The binder covers a largely helical surface on a Haemophilus transcription factor, where nonpolar and aromatic side chains lie among histidines, lysines and glutamates. It is an 81-residue minibinder that meets this surface with its second and third helices.

Target sequence: MNIIDKIKNNLINSEREGNKTAEFHYQVLINADELKDIDAEEFCQKLSLTDGYKSEFRKMIKLANHIKSKGKKII

Starting binder: SSEELRRKIERLRRLLEALREAAEDADDDDDDIELIKDFVDFAFDYADAIEENLEEDDARAVDIFIRIAEILYASVRRSSQ

Backbone model:
């Protein structure tokens, strides 16, 4: 199962519990290395997410890159 | 336990408040400082979302947010020295 499918399943489960937006930020941030080459529009299309998530995706990737530049890993 | 997770969330909130203060004292022309402020907003939203329905799986996510906040706080403090 690829990373996009894993994230999609997590968001579906979170949506049932009312936590989709929070789970989105967490999942993109912890998986940023695997998502670096994916365009925000492509990511949102594959996950059936609205346009508002595009900017949030880009922010989480930028944040992950900033953390990495400090020589640290999130996990 | 729910009490342990609640204490972790309280720790995260205090750390986020400290991080926000440090970022506001820093040079606001710095793109990295803007990213840190955005992180603080996301992390507060995350804490709010899970506090209403605490689950054991949330503890890992809270630990990760605490770790990130610590890394960012040290980064801001180092640049201000």
């Amino acid at each position: 199962m690829n990373i996009i499918d894993k994230i999609k399943n997590n968001l579906i489960n979170s949506e049932r519990e009312g936590n989709k937006t929070a789970e989105f930020h967490y999942q993109v941030l912890i998986n940023a290395d695997e998502l670096k080459d994916i365009d925000a529009e492509e990511f949102c299309q594959k996950l059936s997410l609205t346009d508002g998530y595009k900017s949030e995706f880009r922010k989480m990737i930028k944040l992950a890159n900033h953390i990495k530049s400090k020589g640290k890993k999130i996990i | 336990s729910s009490e342990e997770l609640r204490r972790k969330i309280e720790r995260l909130r205090r750390l986020l408040e400290a991080l926000r203060e440090a970022a506001e004292d820093a040079d606001d022309d710095d793109d990295d400082i803007e990213l840190i402020k955005d992180f603080v907003d996301f992390a507060f939203d995350y804490a709010d979302a899970i506090e209403e329905n605490l689950e054991e799986d949330d503890a890992r996510a809270v630990d990760i947010f605490i770790r990130i906040a610590e890394i960012l706080y040290a980064s801001v403090r180092r640049s201000s020295q």

Every structure and binding outcome here comes from computation rather than experiment. Each mutant is made from the best binder so far, called the baseline, and compared with it.

## Position 42

How does F42->L, in the binder's second helix, rate: helpful, harmful or neutral?

Result: Harmful, by prediction. Leucine still rests against target H25 and M60, as phenylalanine does, but binder I68 loses contact with target L29. The branched side chain may fit this site differently and disturb the packing nearby. F42 stays.

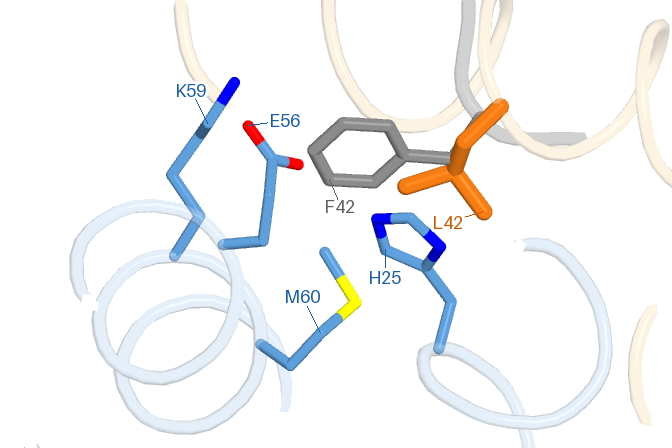
F42->L beside target H25, E56, K59 and M60, with the old side chain gray, the new one orange and target residues blue. These views use one predicted model apiece and draw its polar contacts as dashes; the text follows the consensus of the predictions, so the two can differ.

## Position 72

Would L72->G, in the third helix, be a gain or a loss for binding?

Result: A large predicted loss. Leucine lies against target L63, whereas the glycine mutant cannot be placed on the target with confidence. Glycine removes a nonpolar side chain and tends to destabilize helices, and either effect could contribute.

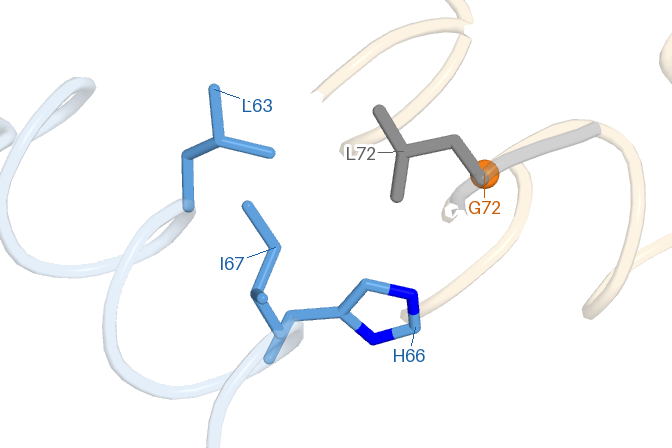
L72->G near target L63, H66 and I67.

## Position 35

After L35->R, in the second helix, does the binder hold the target more or less avidly?

Result: Far less avidly, the prediction suggests. Leucine sits against target K62, and with arginine no reliable binding arrangement emerges. Lysine's hydrocarbon stem suits a nonpolar neighbour, while its positive tip would probably repel arginine.

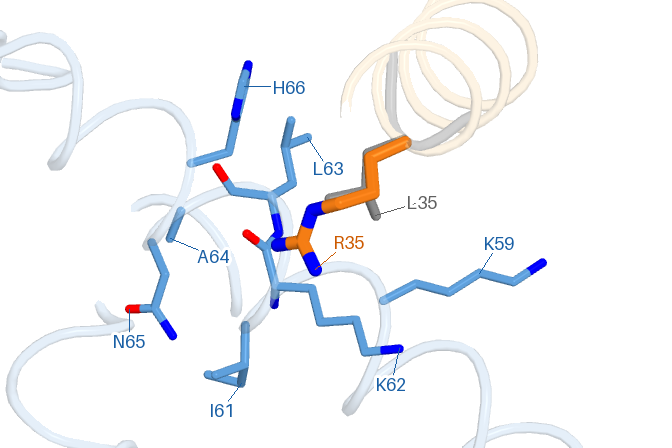
L35->R laid onto the baseline's pose, near target K59, K62, L63 and H66.

## Positions 39 and 61

Do F39->M in the second helix and A61->I in the third leave binding intact?

Result: No, together they impair predicted binding. Methionine keeps the contact with target L63 and isoleucine the one with target Y26, but binder I68 parts from target L29. The packing may have shifted, though neither mutation can be blamed alone.

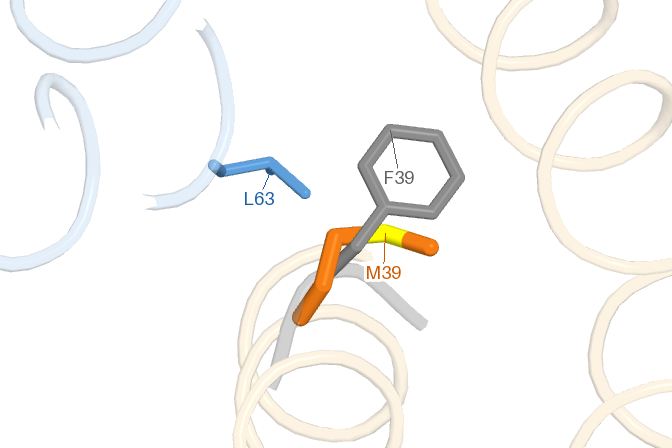
F39->M beside target L63.

## Serine at 61

Does the A61->S mutant gain or lose affinity for the target?

Result: It loses predicted affinity. Both alanine and serine touch target Y26, so the contacts do not explain the drop. Serine's weaker preference for helices is one possible cause.

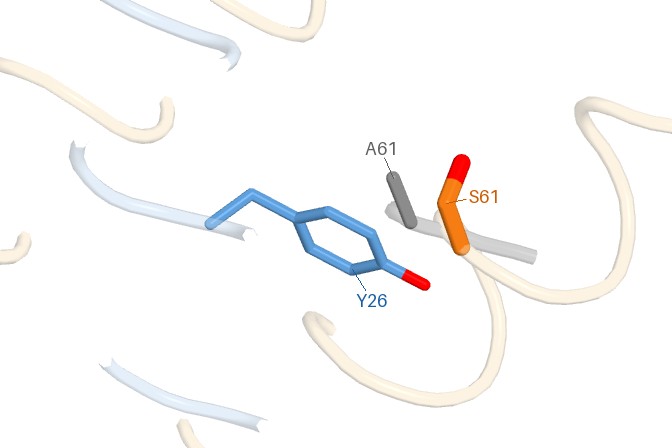
A61->S beside target Y26.

## Glutamate at 61

Does A61->E help, hurt or make no difference?

Result: It makes about no difference to computed binding. The binder does, however, sit differently on the target. In place of alanine's contact with target Y26, glutamate meets target N19 and A22 and hydrogen-bonds to the backbone of T21 and A22. This says little about how the original arrangement would tolerate a charge, and the mutation is not kept.

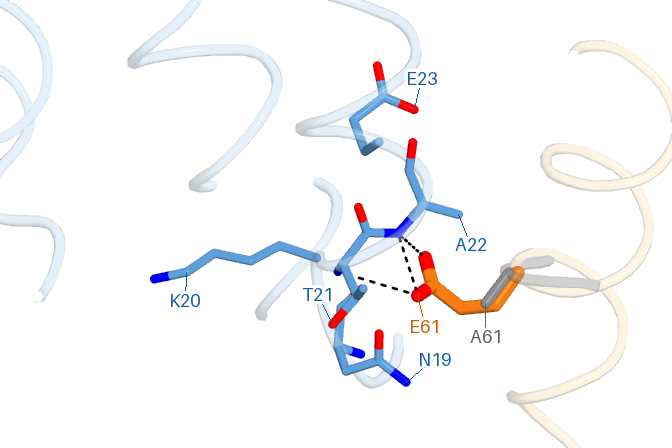
A61->E near target N19, T21 and A22, with the old binder laid onto the new pose.

## Methionine at 61

Would A61->M be a gain or a loss for binding?

Result: A loss, as modelled. Methionine lies against target Y26, just as alanine does, and its extra length wins no new partner. A long, flexible side chain may be awkward to fit here. The starting design remains the baseline.

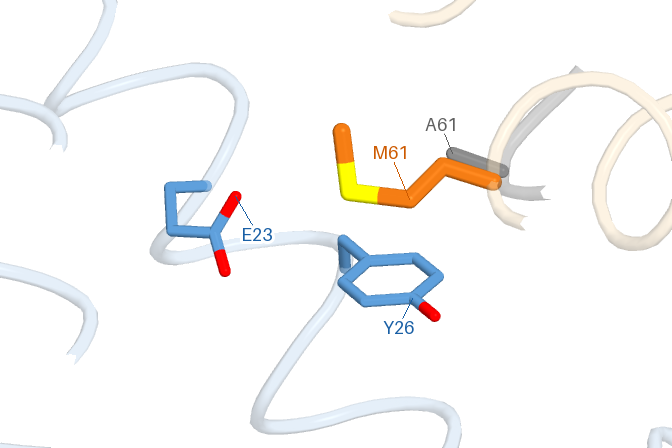
A61->M near target E23 and Y26.

## Position 75

After S75->E, late in the third helix, does the binder bind more or less avidly?

Result: More avidly, by prediction. Serine simply rests against target K70. Glutamate keeps that contact, forms a salt bridge with the lysine, and both touches and hydrogen-bonds to target H66. Its reach and negative charge seem to outweigh the lost contact between binder I71 and target I67. This mutant becomes the baseline.

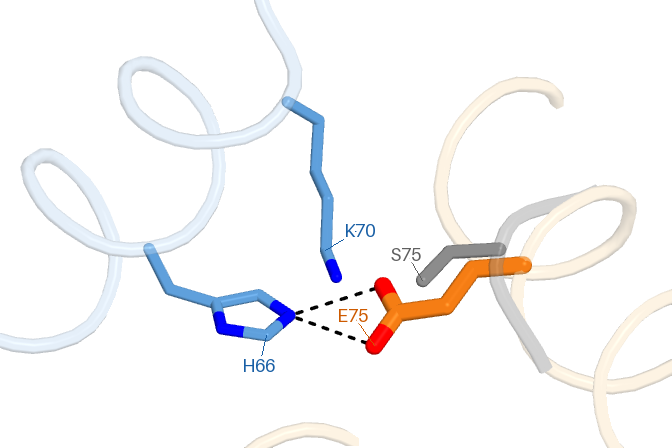
S75->E with target H66 and K70.

## Position 60

Does R60->P, early in the third helix, leave binding intact?

Result: No, it is expected to impair binding. Arginine only grazes target Y26 and I75, and proline grazes Y26 alone. Elsewhere, binder R67 gains a hydrogen bond to the backbone of target K73 and binder I71 regains target I67, while binder D38 loses its packing against target K59. Proline lacks the backbone hydrogen that helices use for bonding, so it may distort this stretch.

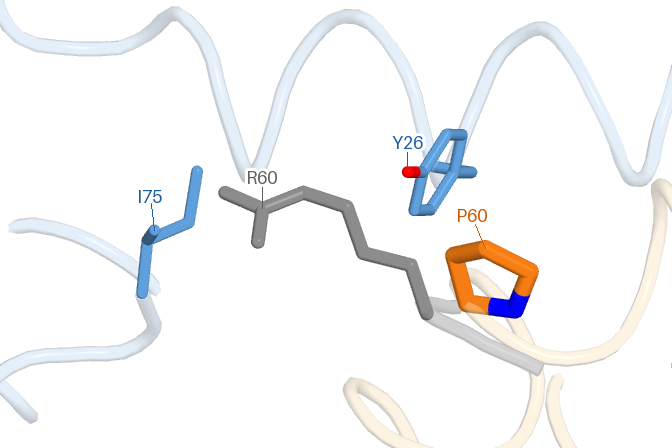
R60->P near target Y26 and I75.

## Position 46

Does the Y46->W mutant, altered in the second helix, gain or lose affinity?

Result: It loses computed affinity. Tyrosine touches target A22 and Y26, but tryptophan keeps only A22. Packing also disappears between binder D38 and target K59 and between binder A49 and target N19, although binder R67 gains a hydrogen bond to the backbone of target K73. The bulkier ring may keep the second helix from settling closely.

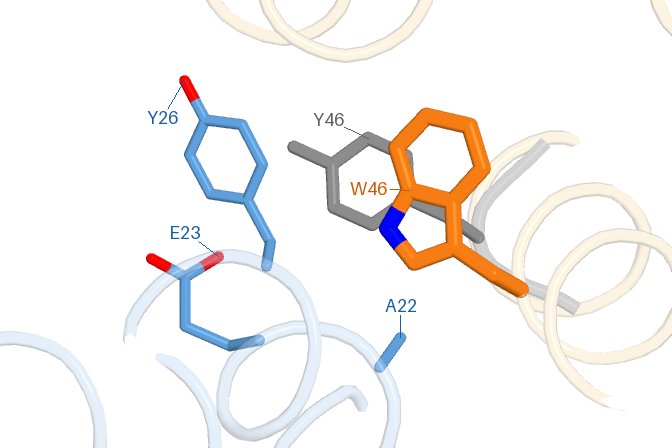
Y46->W near target A22, E23 and Y26.

## Position 38

How does D38->F, in the second helix, rate: helpful, harmful or neutral?

Result: Helpful to predicted binding. Aspartate touches target K59 and forms a salt bridge with it. Phenylalanine gives up the bridge but spreads across target E56, K59 and M60, suggesting that covering the methionine and the stems of the charged residues is worth more. Binder R67 also hydrogen-bonds to the backbone of target K73, and binder I71 meets target K70, while binder I64 leaves target I30. F38 joins E75 in the baseline.

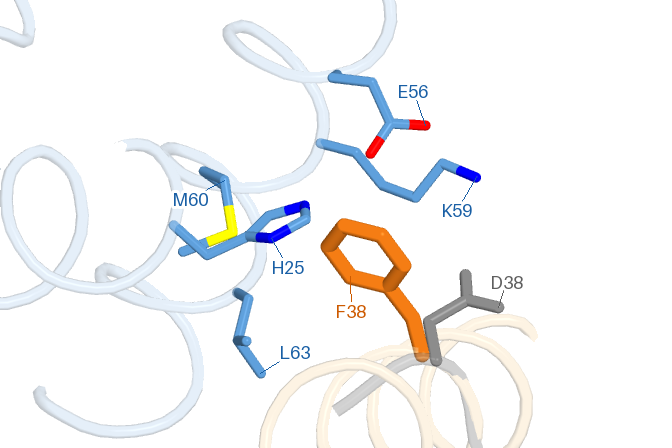
D38->F near target E56, K59 and M60.

## Positions 46 and 64

Would Y46->D in the second helix, together with I64->V in the third, be a gain or a loss?

Result: A predicted gain. Aspartate gives up tyrosine's contact with target Y26, keeps A22, and touches and hydrogen-bonds to H25. Valine retains isoleucine's contact with target Y26 and adds I74.

Binder I50 now meets target A22, and binder R60 forms a salt bridge with target E23, though binder D58 brings a like charge near that glutamate. Binder F65 and I71 lose their contacts with target Y26 and K70, respectively. The smaller side chains may let the helices resettle, but the credit cannot be divided between them. Both mutations are carried forward.

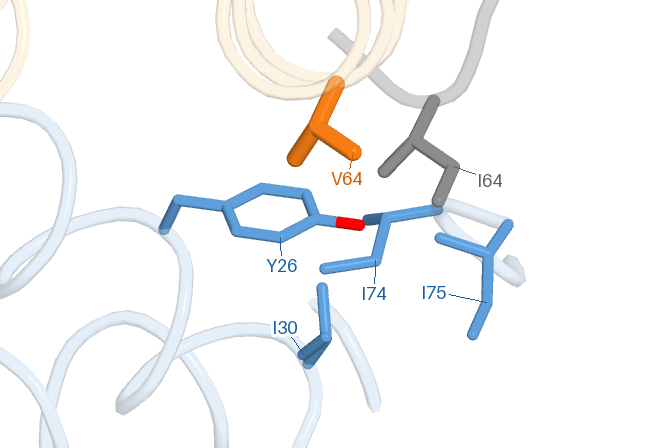
I64->V near target Y26, I30, I74 and I75.

## Glutamine at 42

After F42->Q, does the binder bind more or less avidly?

Result: Apparently neither; modelled binding looks unchanged. In this baseline phenylalanine touches target H25, M60 and L63, and glutamine keeps the first two. Binder L72 picks up target L63, perhaps compensating, while binder L35 trades target H66 for K59 and binder F65 loses target L29. An aromatic ring seems dispensable here, but F42 stays.

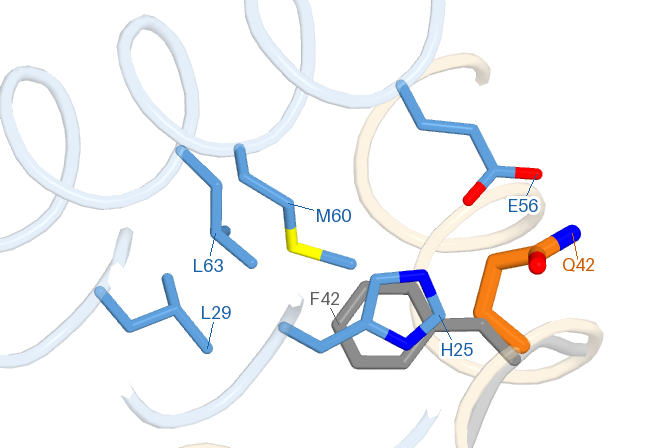
F42->Q near target H25, M60 and L63.

## Position 58

Does D58->M, near the start of the third helix, leave binding intact?

Result: Yes, and it is predicted to improve it. Aspartate hydrogen-bonds to target N19 but sits near the negative target E23. Methionine lies against target N19 and A22, probably relieving the repulsion while adding nonpolar contact. Binder N53 gains a hydrogen bond to the backbone of target G18 and binder I71 returns to target K70, although binder D57 now approaches the like charge of target E17. M58 enters the baseline.

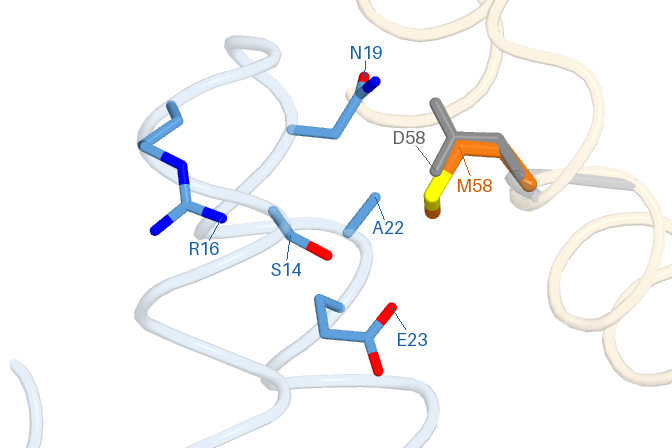
D58->M near target N19, A22 and E23.

## Tyrosine at 72

Does the L72->Y mutant gain or lose affinity?

Result: Neither; predicted affinity is about the same. Leucine now only brushes target L63, H66 and I67, whereas tyrosine presses against them and hydrogen-bonds to H66. Shifts elsewhere may offset this: binder I68 loses target I67, and binder I71 moves from target K70 to I67. Binder D57 also draws away from target E17. The baseline keeps leucine.

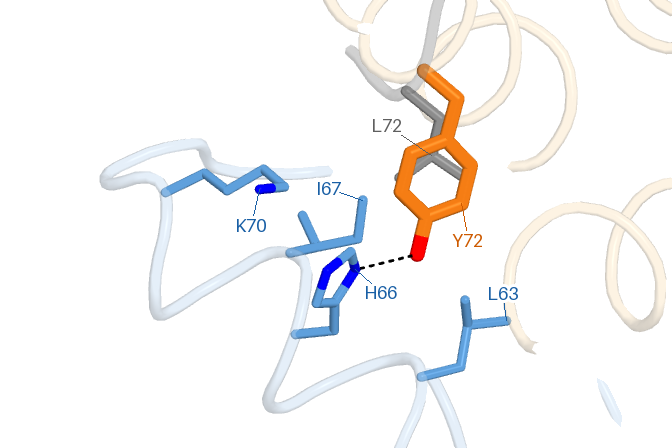
L72->Y near target L63, H66, I67 and K70.

## Valine at 61

Does A61->V help, hurt or leave things as they are?

Result: It leaves computed binding essentially as it is. Valine touches target Y26, like alanine. Binder F38 gains target L63, binder V64 gains target I75, and binder D57 moves away from target E17. Against that, binder D46 loses its packing with target H25, and binder N53 its hydrogen bond to target G18. These changes may cancel out, and alanine stays.

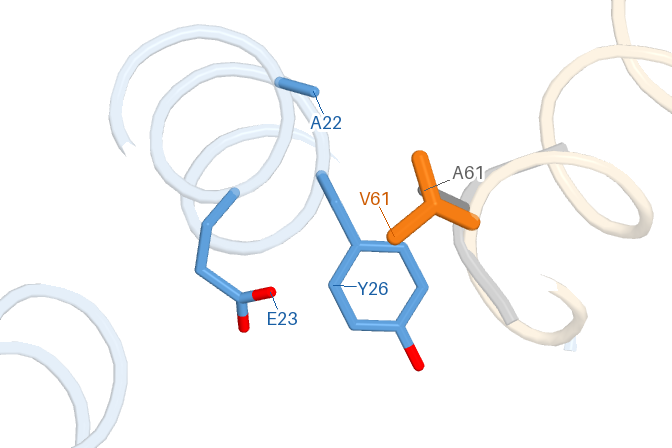
A61->V near target A22, E23 and Y26.

## What does this target want from a binder?

The best design carries D38->F, Y46->D, D58->M, I64->V and S75->E, and is predicted to bind far better than the starting one.

Final binder: SSEELRRKIERLRRLLEALREAAEDADDDDDDIELIKFFVDFAFDDADAIEENLEEDMARAVDVFIRIAEILYAEVRRSSQ

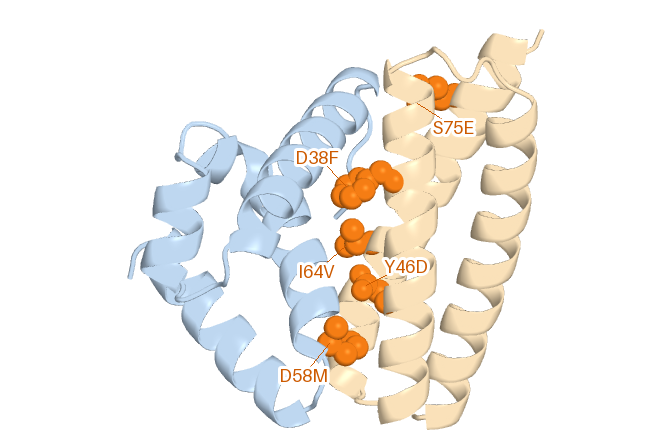
The final complex, with the target pale blue, the binder pale orange and the side chains that differ from the start as orange spheres.

The predictions favor a mostly nonpolar binding face. Binder L35, F38, F39 and F42 cover the target helix around M60 and L63, while binder A61, V64, F65 and I68 cover the patch around target Y26, L29 and I74. At binder positions 38 and 58, phenylalanine and methionine do better than aspartate, even at the cost of a polar bond.

Acidic side chains are favored where they find suitable partners: binder E75 beside target H66 and K70, and binder D46 beside target H25, the latter tested only together with V64. Position 61 suits compact alanine or valine, and in later baselines position 42 tolerates glutamine and position 72 tyrosine.

The predictions argue most strongly against arginine at binder position 35 and glycine at 72. They also disfavor proline at 60, tryptophan at 46, leucine at 42, and serine or methionine at 61.